The binder covered a surface of helices, strands and loops on its target, a bacterial BRCT domain-containing protein. This surface mixed aromatic and aliphatic side chains with polar and charged ones.

Target sequence: MALEGKHQFGSIGETRVTFVGKKIDENRKDFLKKLLEVNGFEVVVQEEKRKSEDDPQLYTVGVTDMTFNPTVSIFQRRLKTIDGKHIVTRDYWEQVSEETKPQYWKI

Starting minibinder, 92 residues: SLEDQRILMAMLMHIRGKMTKKERRILREVLRVLKKTSDAKKIINRIIDILEKNDDLSEDFKNVLWLIINMLKYDPSEREAIIRIIEYVLSQ

Predicted starting complex, target first:
């Protein structure tokens, strides 16, 4: 299976960023912010405008590292989990799995 | 790393016959920049600029450029190996 690079250039305010989540909920925003900060990235968060107080608050999240590509970084095993002890998998990044299996991915 | 170099060679050989004329021109430009400067940040910034300004590149070709960026980002000494790999593929 070919690795697909996914990288989205953009800005939050005047800050150039690589987007990592657009119009995401608070849980997703908190997860990505914690994960990326543990991995040494500077995270920028923008609250999306709501039309009504009844609408859920959404967020747009980016990192200031324009060379960051999440798909490549996960493929190259360069990201550590929030607890710092395991390698981030695609499932972990997508919050599909909370490491229900040991991370013994070695070549 | 040697593994990254092997992967780069395999990816480039896989797409060698499929690259568009534009993609070949970009690969030659990347080679030119690699040979002109040893400053990994300048090389990376040029490749980022190429990626930002060209939205019609194949996914396989973009993956090559991203691998090169990451090889240089984490080990600037990979520059010489990347040069040799690109030269070999282009000479085929």
């Amino acid at each position: 299976m070919a690795l697909e690079g996914k990288h989205q250039f953009g800005s939050i305010g005047e800050t150039r960023v690589t987007f990592v989540g657009k119009k995401i909920d608070e849980n997703r925003k908190d997860f990505l912010k914690k994960l990326l900060e543990v991995n040494g990235f500077e995270v920028v968060v923008q609250e999306e405008k709501r039309k009504s107080e009844d609408d859920p608050q959404l967020y747009t999240v980016g990192v200031t590292d324009m060379t960051f590509n999440p798909t490549v970084s996960i493929f190259q095993r360069r990201l550590k989990t929030i607890d710092g002890k395991h390698i981030v998998t695609r499932d972990y990044w997508e919050q599909v799995s909370e490491e229900t299996k040991p991370q013994y991915w070695k070549i | 790393s040697l593994e990254d170099q092997r992967i780069l060679m395999a990816m480039l050989m896989h797409i060698r016959g499929k690259m568009t004329k534009k993609e070949r021109r970009i690969l030659r430009e990347v080679l030119r920049v690699l040979k002109k400067t040893s400053d990994a940040k300048k090389i990376i910034n040029r490749i980022i600029d190429i990626l930002e300004k060209n939205d019609d590149l194949s996914e396989d070709f973009k993956n090559v450029l991203w691998l090169i960026i990451n090889m240089l980002k984490y080990d600037p000494s990979e520059r010489e190996a990347i040069i040799r790999i690109i030269e070999y593929v282009l000479s085929q």

All structures and effects on binding were computed, not measured. Each variant was made from, and compared with, the best design so far. Mutations always refer to the binder, and target residues are labelled as such.

## Variant 1: N63Y

Per the model, N63Y probably enhanced recognition of the target. The starting design could not be placed reliably, whereas the variant set Y63, on helix 4, against target V72. An aromatic ring plausibly covered this nonpolar side chain better than a small amide could. N63Y was carried forward.

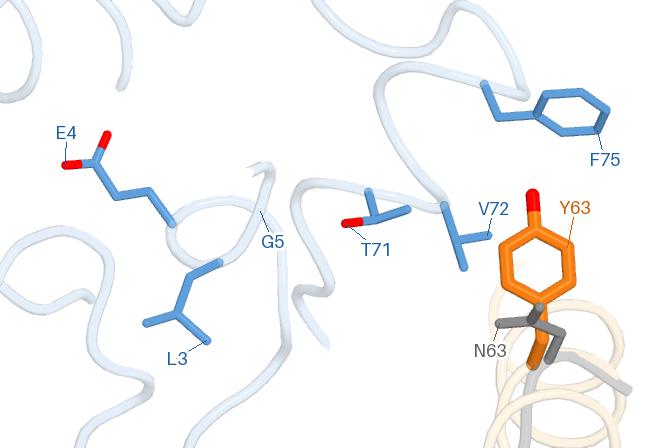
N63Y near target T71, V72 and F75, with the old side chain gray, the new one orange and target residues blue. Throughout, dashed lines are the polar contacts of just the one model drawn; the description keeps to bonds found in a majority of the models.

## Variant 2: E3Q

Following E3Q, the complex showed essentially unchanged predicted binding. Neither glutamate nor its neutral counterpart made a lasting target contact from this helix 1 position, so the charge seemed dispensable in this design. E3 stayed.

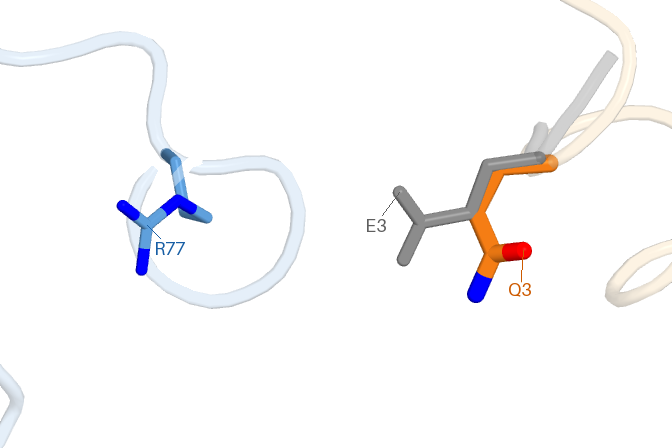
E3Q, shown with target R77.

## Variant 3: Y74E

The Y74E variant was predicted to be a much weaker binder than the best design so far. Y74, on helix 4, had rested against target R78, and with glutamate the binder had no reliable placement. Although an acid can pair with arginine, the broad face of a ring apparently suited this spot better. Y74 was kept.

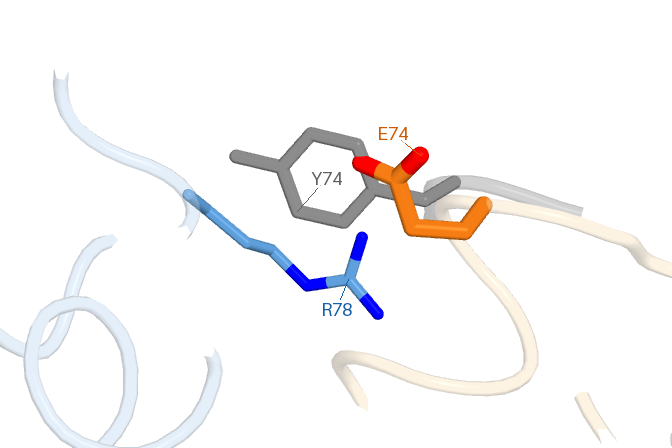
Y74E, shown with target R78.

## Variant 4: E3S

Computed affinity following E3S was roughly maintained. Serine only grazed target R77, and glutamate had held no steady contact, again suggesting that position 3 contributed little at this stage. The mutation was not adopted.

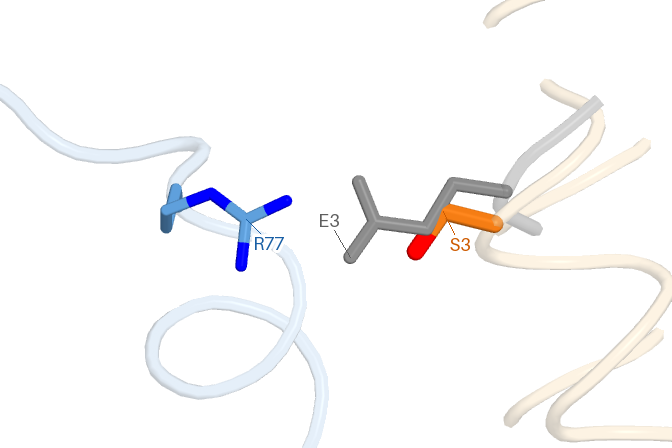
E3S, shown with target R77.

## Variant 5: E59W

With E59W, binding was expected to decrease. E59, on helix 4, had lightly brushed target K6, while the tryptophan variant could not be positioned with confidence. Lost charge attraction or added bulk may have been responsible, but so faint a contact explained little. E59 remained.

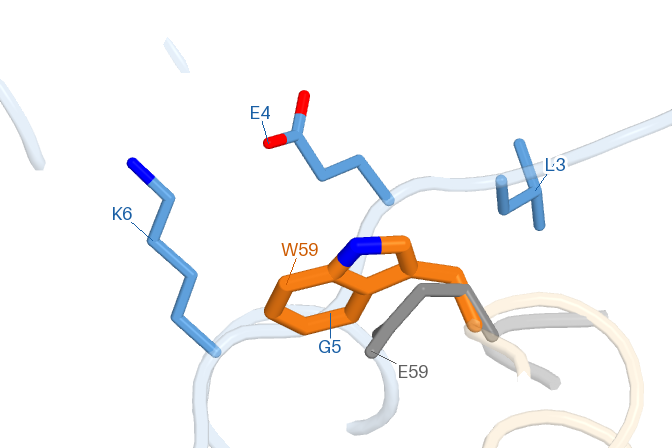
E59W, shown with target L3, E4, G5 and K6.

## Variant 6: K73Y

What K73Y did was sharply reduce predicted binding. K73, on helix 4, had formed a salt bridge with target D65, and had both hydrogen-bonded to and packed against target T67. Tyrosine carries no positive charge to pair with aspartate, which may explain why no dependable binding arrangement emerged. K73 was retained.

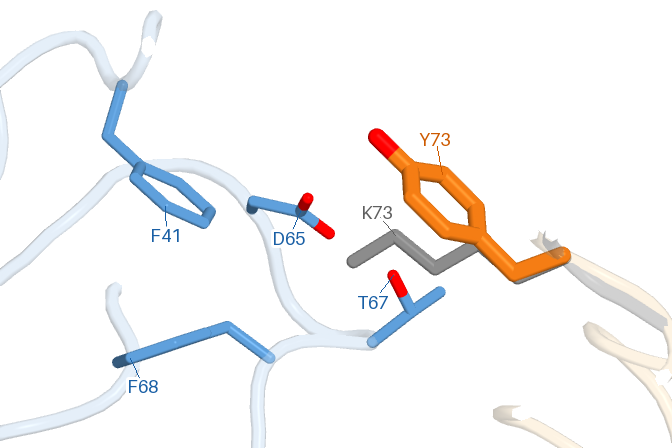
K73Y laid onto the earlier design's pose, with target F41, D65, T67 and F68.

## Variant 7: E52G

According to the model, E52G probably impaired recognition severely. On helix 3, E52 had lain against target F9 and formed a salt bridge with target R16, and the glycine variant's placement was uncertain. Glycine has no side chain for either job and may also have loosened the helix. The mutation was dropped.

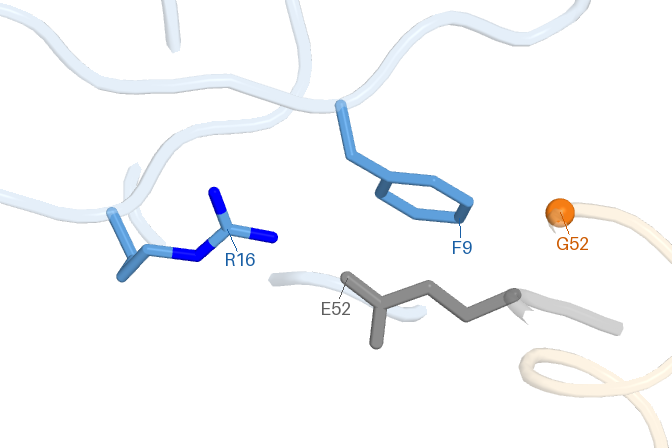
E52G, shown with target F9 and R16.

## Variant 8: K73N

Following K73N, the modelled complex showed greatly impaired binding and no well-defined arrangement. Asparagine can form hydrogen bonds, but it is short and neutral, so it probably could not replace lysine's links to target D65 and T67. Lysine again stayed.

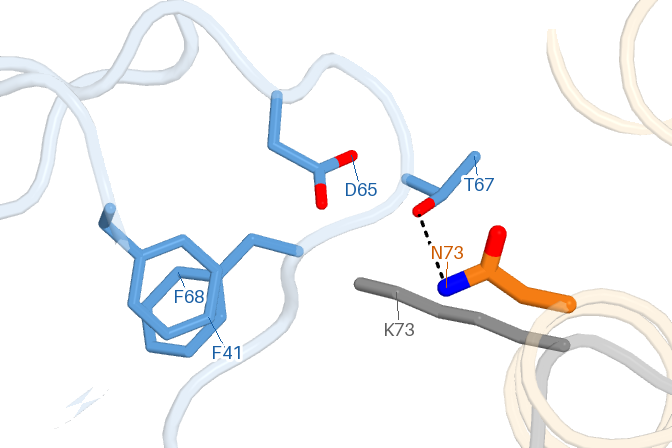
K73N, shown with target F41, D65, T67 and F68.

## Variant 9: W66F

Built from the best design so far, W66F was predicted to be the stronger binder by a wide margin. On helix 4, W66 had packed against target H7, T67 and N69. Phenylalanine kept these partners and added target F9.

Elsewhere, binder D4 gained packing with target Q76, binder I48 with target M66, and binder E59 with target K6. The smaller ring may have let the whole binder settle closer, a reminder that more bulk need not mean more contact. W66F was carried forward alongside N63Y.

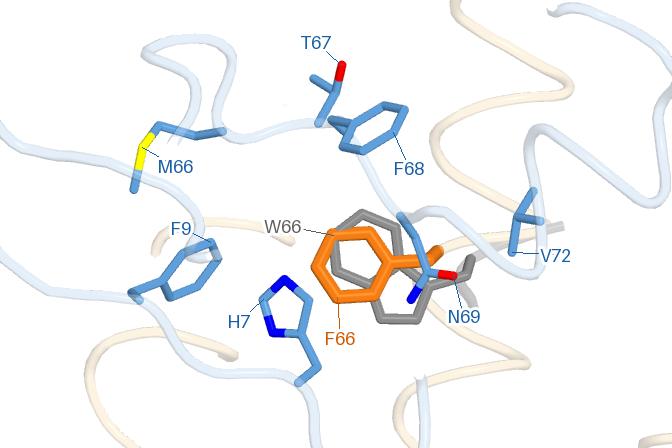
W66F, shown with target residues including H7, F9, T67 and N69.

## Variant 10: E52P

Predicted affinity decreased following E52P. Proline preserved the packing against target F9 but gave up the salt bridge to target R16, and a new contact between binder I48 and target T67 did not appear to compensate. As with glycine, both the missing charge and a poor fit to helical geometry could have contributed. E52 was kept.

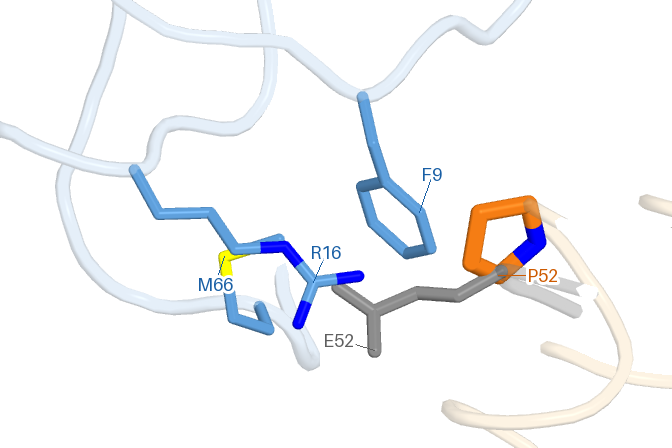
E52P, shown with target F9, R16 and M66.

## Variant 11: K73R

With K73R, binding was expected to fall far below that of the best design so far. Arginine made the same salt bridge to target D65 and hydrogen bond to target T67 as lysine, so the contacts did not explain the loss. Positive charge alone was apparently not enough, and K73 remained.

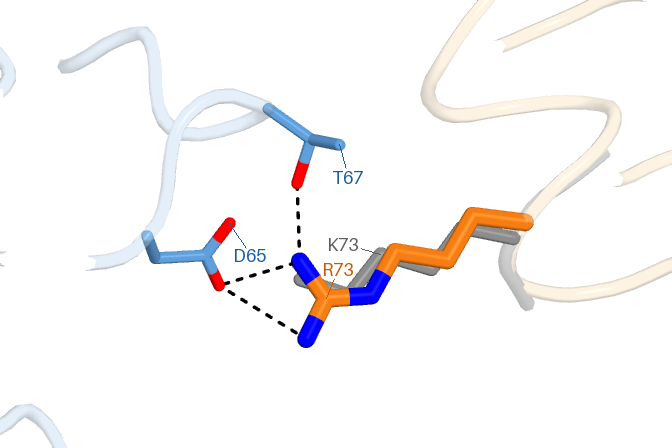
K73R, shown with target D65 and T67.

## Variant 12: I7F

I7F basically left predicted binding as it was. I7, on helix 1, had no stable target partner, whereas phenylalanine reached target F75. Binder L67 also gained contact with target V72, but binder D4 lost its hydrogen bond to target Q76. These changes may have cancelled out, and the mutation was not adopted.

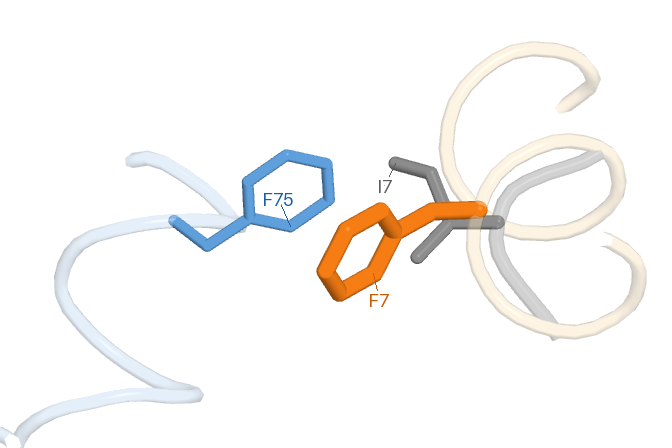
I7F, shown with target F75.

## Variant 13: N70F

Per the model, N70F probably weakened recognition a great deal. N70, on helix 4, had hydrogen-bonded to the backbone of target T67 while touching target V72. Phenylalanine packed against target V72, Q76 and R78 but could not make that bond.

Binder D4 also lost its hydrogen bond and packing with target Q76, and binder E59 lost its bond to the backbone of target H7. The extra packing seemed a poor trade for well-placed polar contacts. N70 was retained.

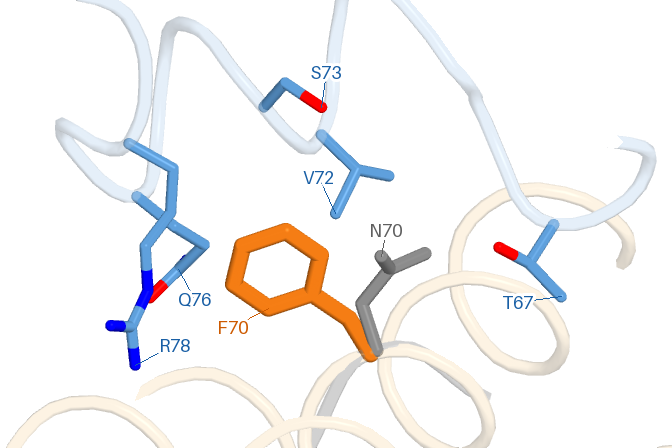
N70F, shown with target T67, V72, S73, Q76 and R78.

## Variant 14: I69A

Following I69A, the complex showed much poorer computed binding. I69, on helix 4, had leaned on target T67, while alanine made no consistent contact. Binder I48 picked up target T67 and binder L67 met target Q76, but binder E59 and K62 lost their hydrogen bonds to the backbone of target H7. Trimming the side chain may have shifted how the helix sat. I69 stayed.

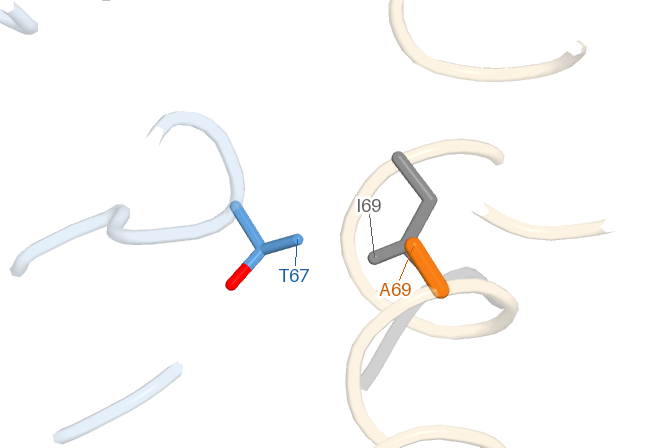
I69A, shown with target T67.

## Variant 15: N70E

The N70E variant was modelled as a far weaker binder than the best design so far. Glutamate still touched target V72 and added a salt bridge with target R78, but the bond to the backbone of target T67 disappeared. So did the packing of binder D4 on target Q76 and of binder F66 on target F9. Both replacements at position 70 lacked asparagine's side-chain hydrogen-bond donor, a plausible common cause. N70 was kept.

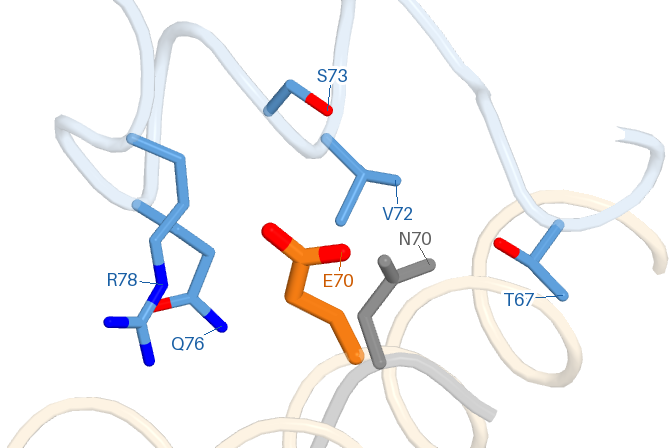
N70E, shown with target T67, V72, S73, Q76 and R78.

## Variant 16: I7L

Predicted affinity increased following I7L. Leucine packed against target F75, which isoleucine had not steadily engaged. Phenylalanine had reached it too, but at the cost of binder D4's hydrogen bond. Leucine, which branches farther from the backbone than isoleucine and is smaller than phenylalanine, perhaps made the contact without disturbing its neighbours. I7L was carried forward.

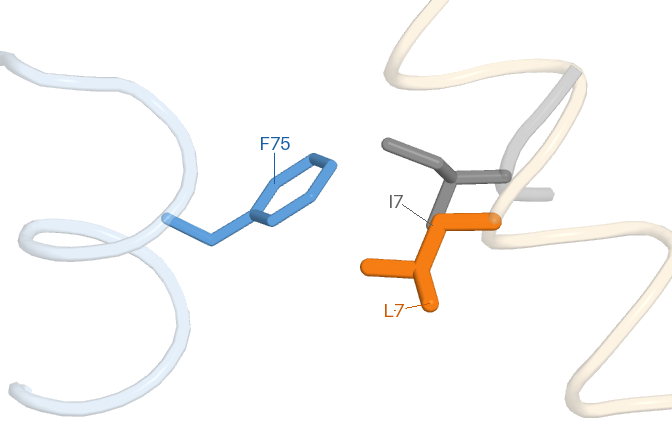
I7L, shown with target F75.

## Variant 17: E3Y

With E3Y, binding was expected to decline. In the design carrying I7L, E3 formed a salt bridge with target R77. Tyrosine exchanged this for a hydrogen bond to the backbone of target F75, while binder D4 gained a salt bridge with target R78. Unlike E3Q and E3S, this mutation removed an established ion pair, which may explain the different outcome. E3 was retained.

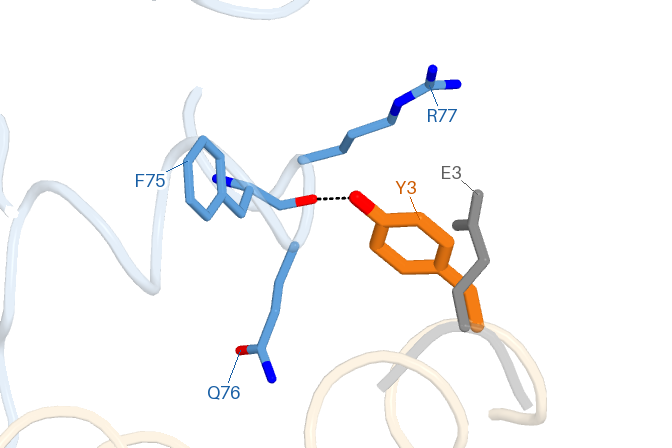
E3Y, shown with target F75, Q76 and R77.

## The final design

The best design overall was I7L/N63Y/W66F, with a confidently modelled interface and far better predicted binding than the start.

Final sequence: SLEDQRLLMAMLMHIRGKMTKKERRILREVLRVLKKTSDAKKIINRIIDILEKNDDLSEDFKYVLFLIINMLKYDPSEREAIIRIIEYVLSQ

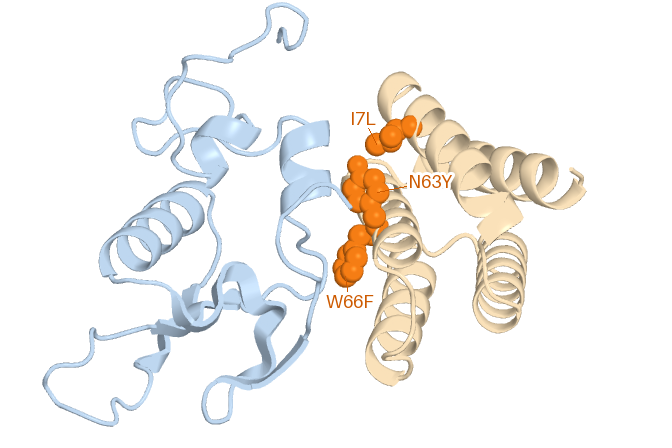
The final complex, with the target pale blue, the binder pale orange and the side chains of I7L/N63Y/W66F as orange spheres.

## What this target wants from a binder

The predictions favored an interface carried mainly by binder helix 4. Its packing came from Y63 against target T71 and V72, F66 against target H7, F9, T67 and N69, I69 against target T67, and Y74 against target R78. Its polar preferences appeared strict: asparagine at 70 for the backbone of target T67, and lysine at 73 for target D65 and T67.

Around this core, they favored leucine at binder position 7 against target F75, and glutamates at 52 for target F9 and R16 and at 59 for target K6 and H7. Glutamate at 3 seemed to matter only once it paired with target R77.

The predictions argued against tryptophan at binder positions 59 and 66, glycine or proline at 52, alanine at 69 and glutamate at 74. They also disfavored trading the hydrogen bond at 70 for more packing or a salt bridge, and every replacement tried at 73, even arginine.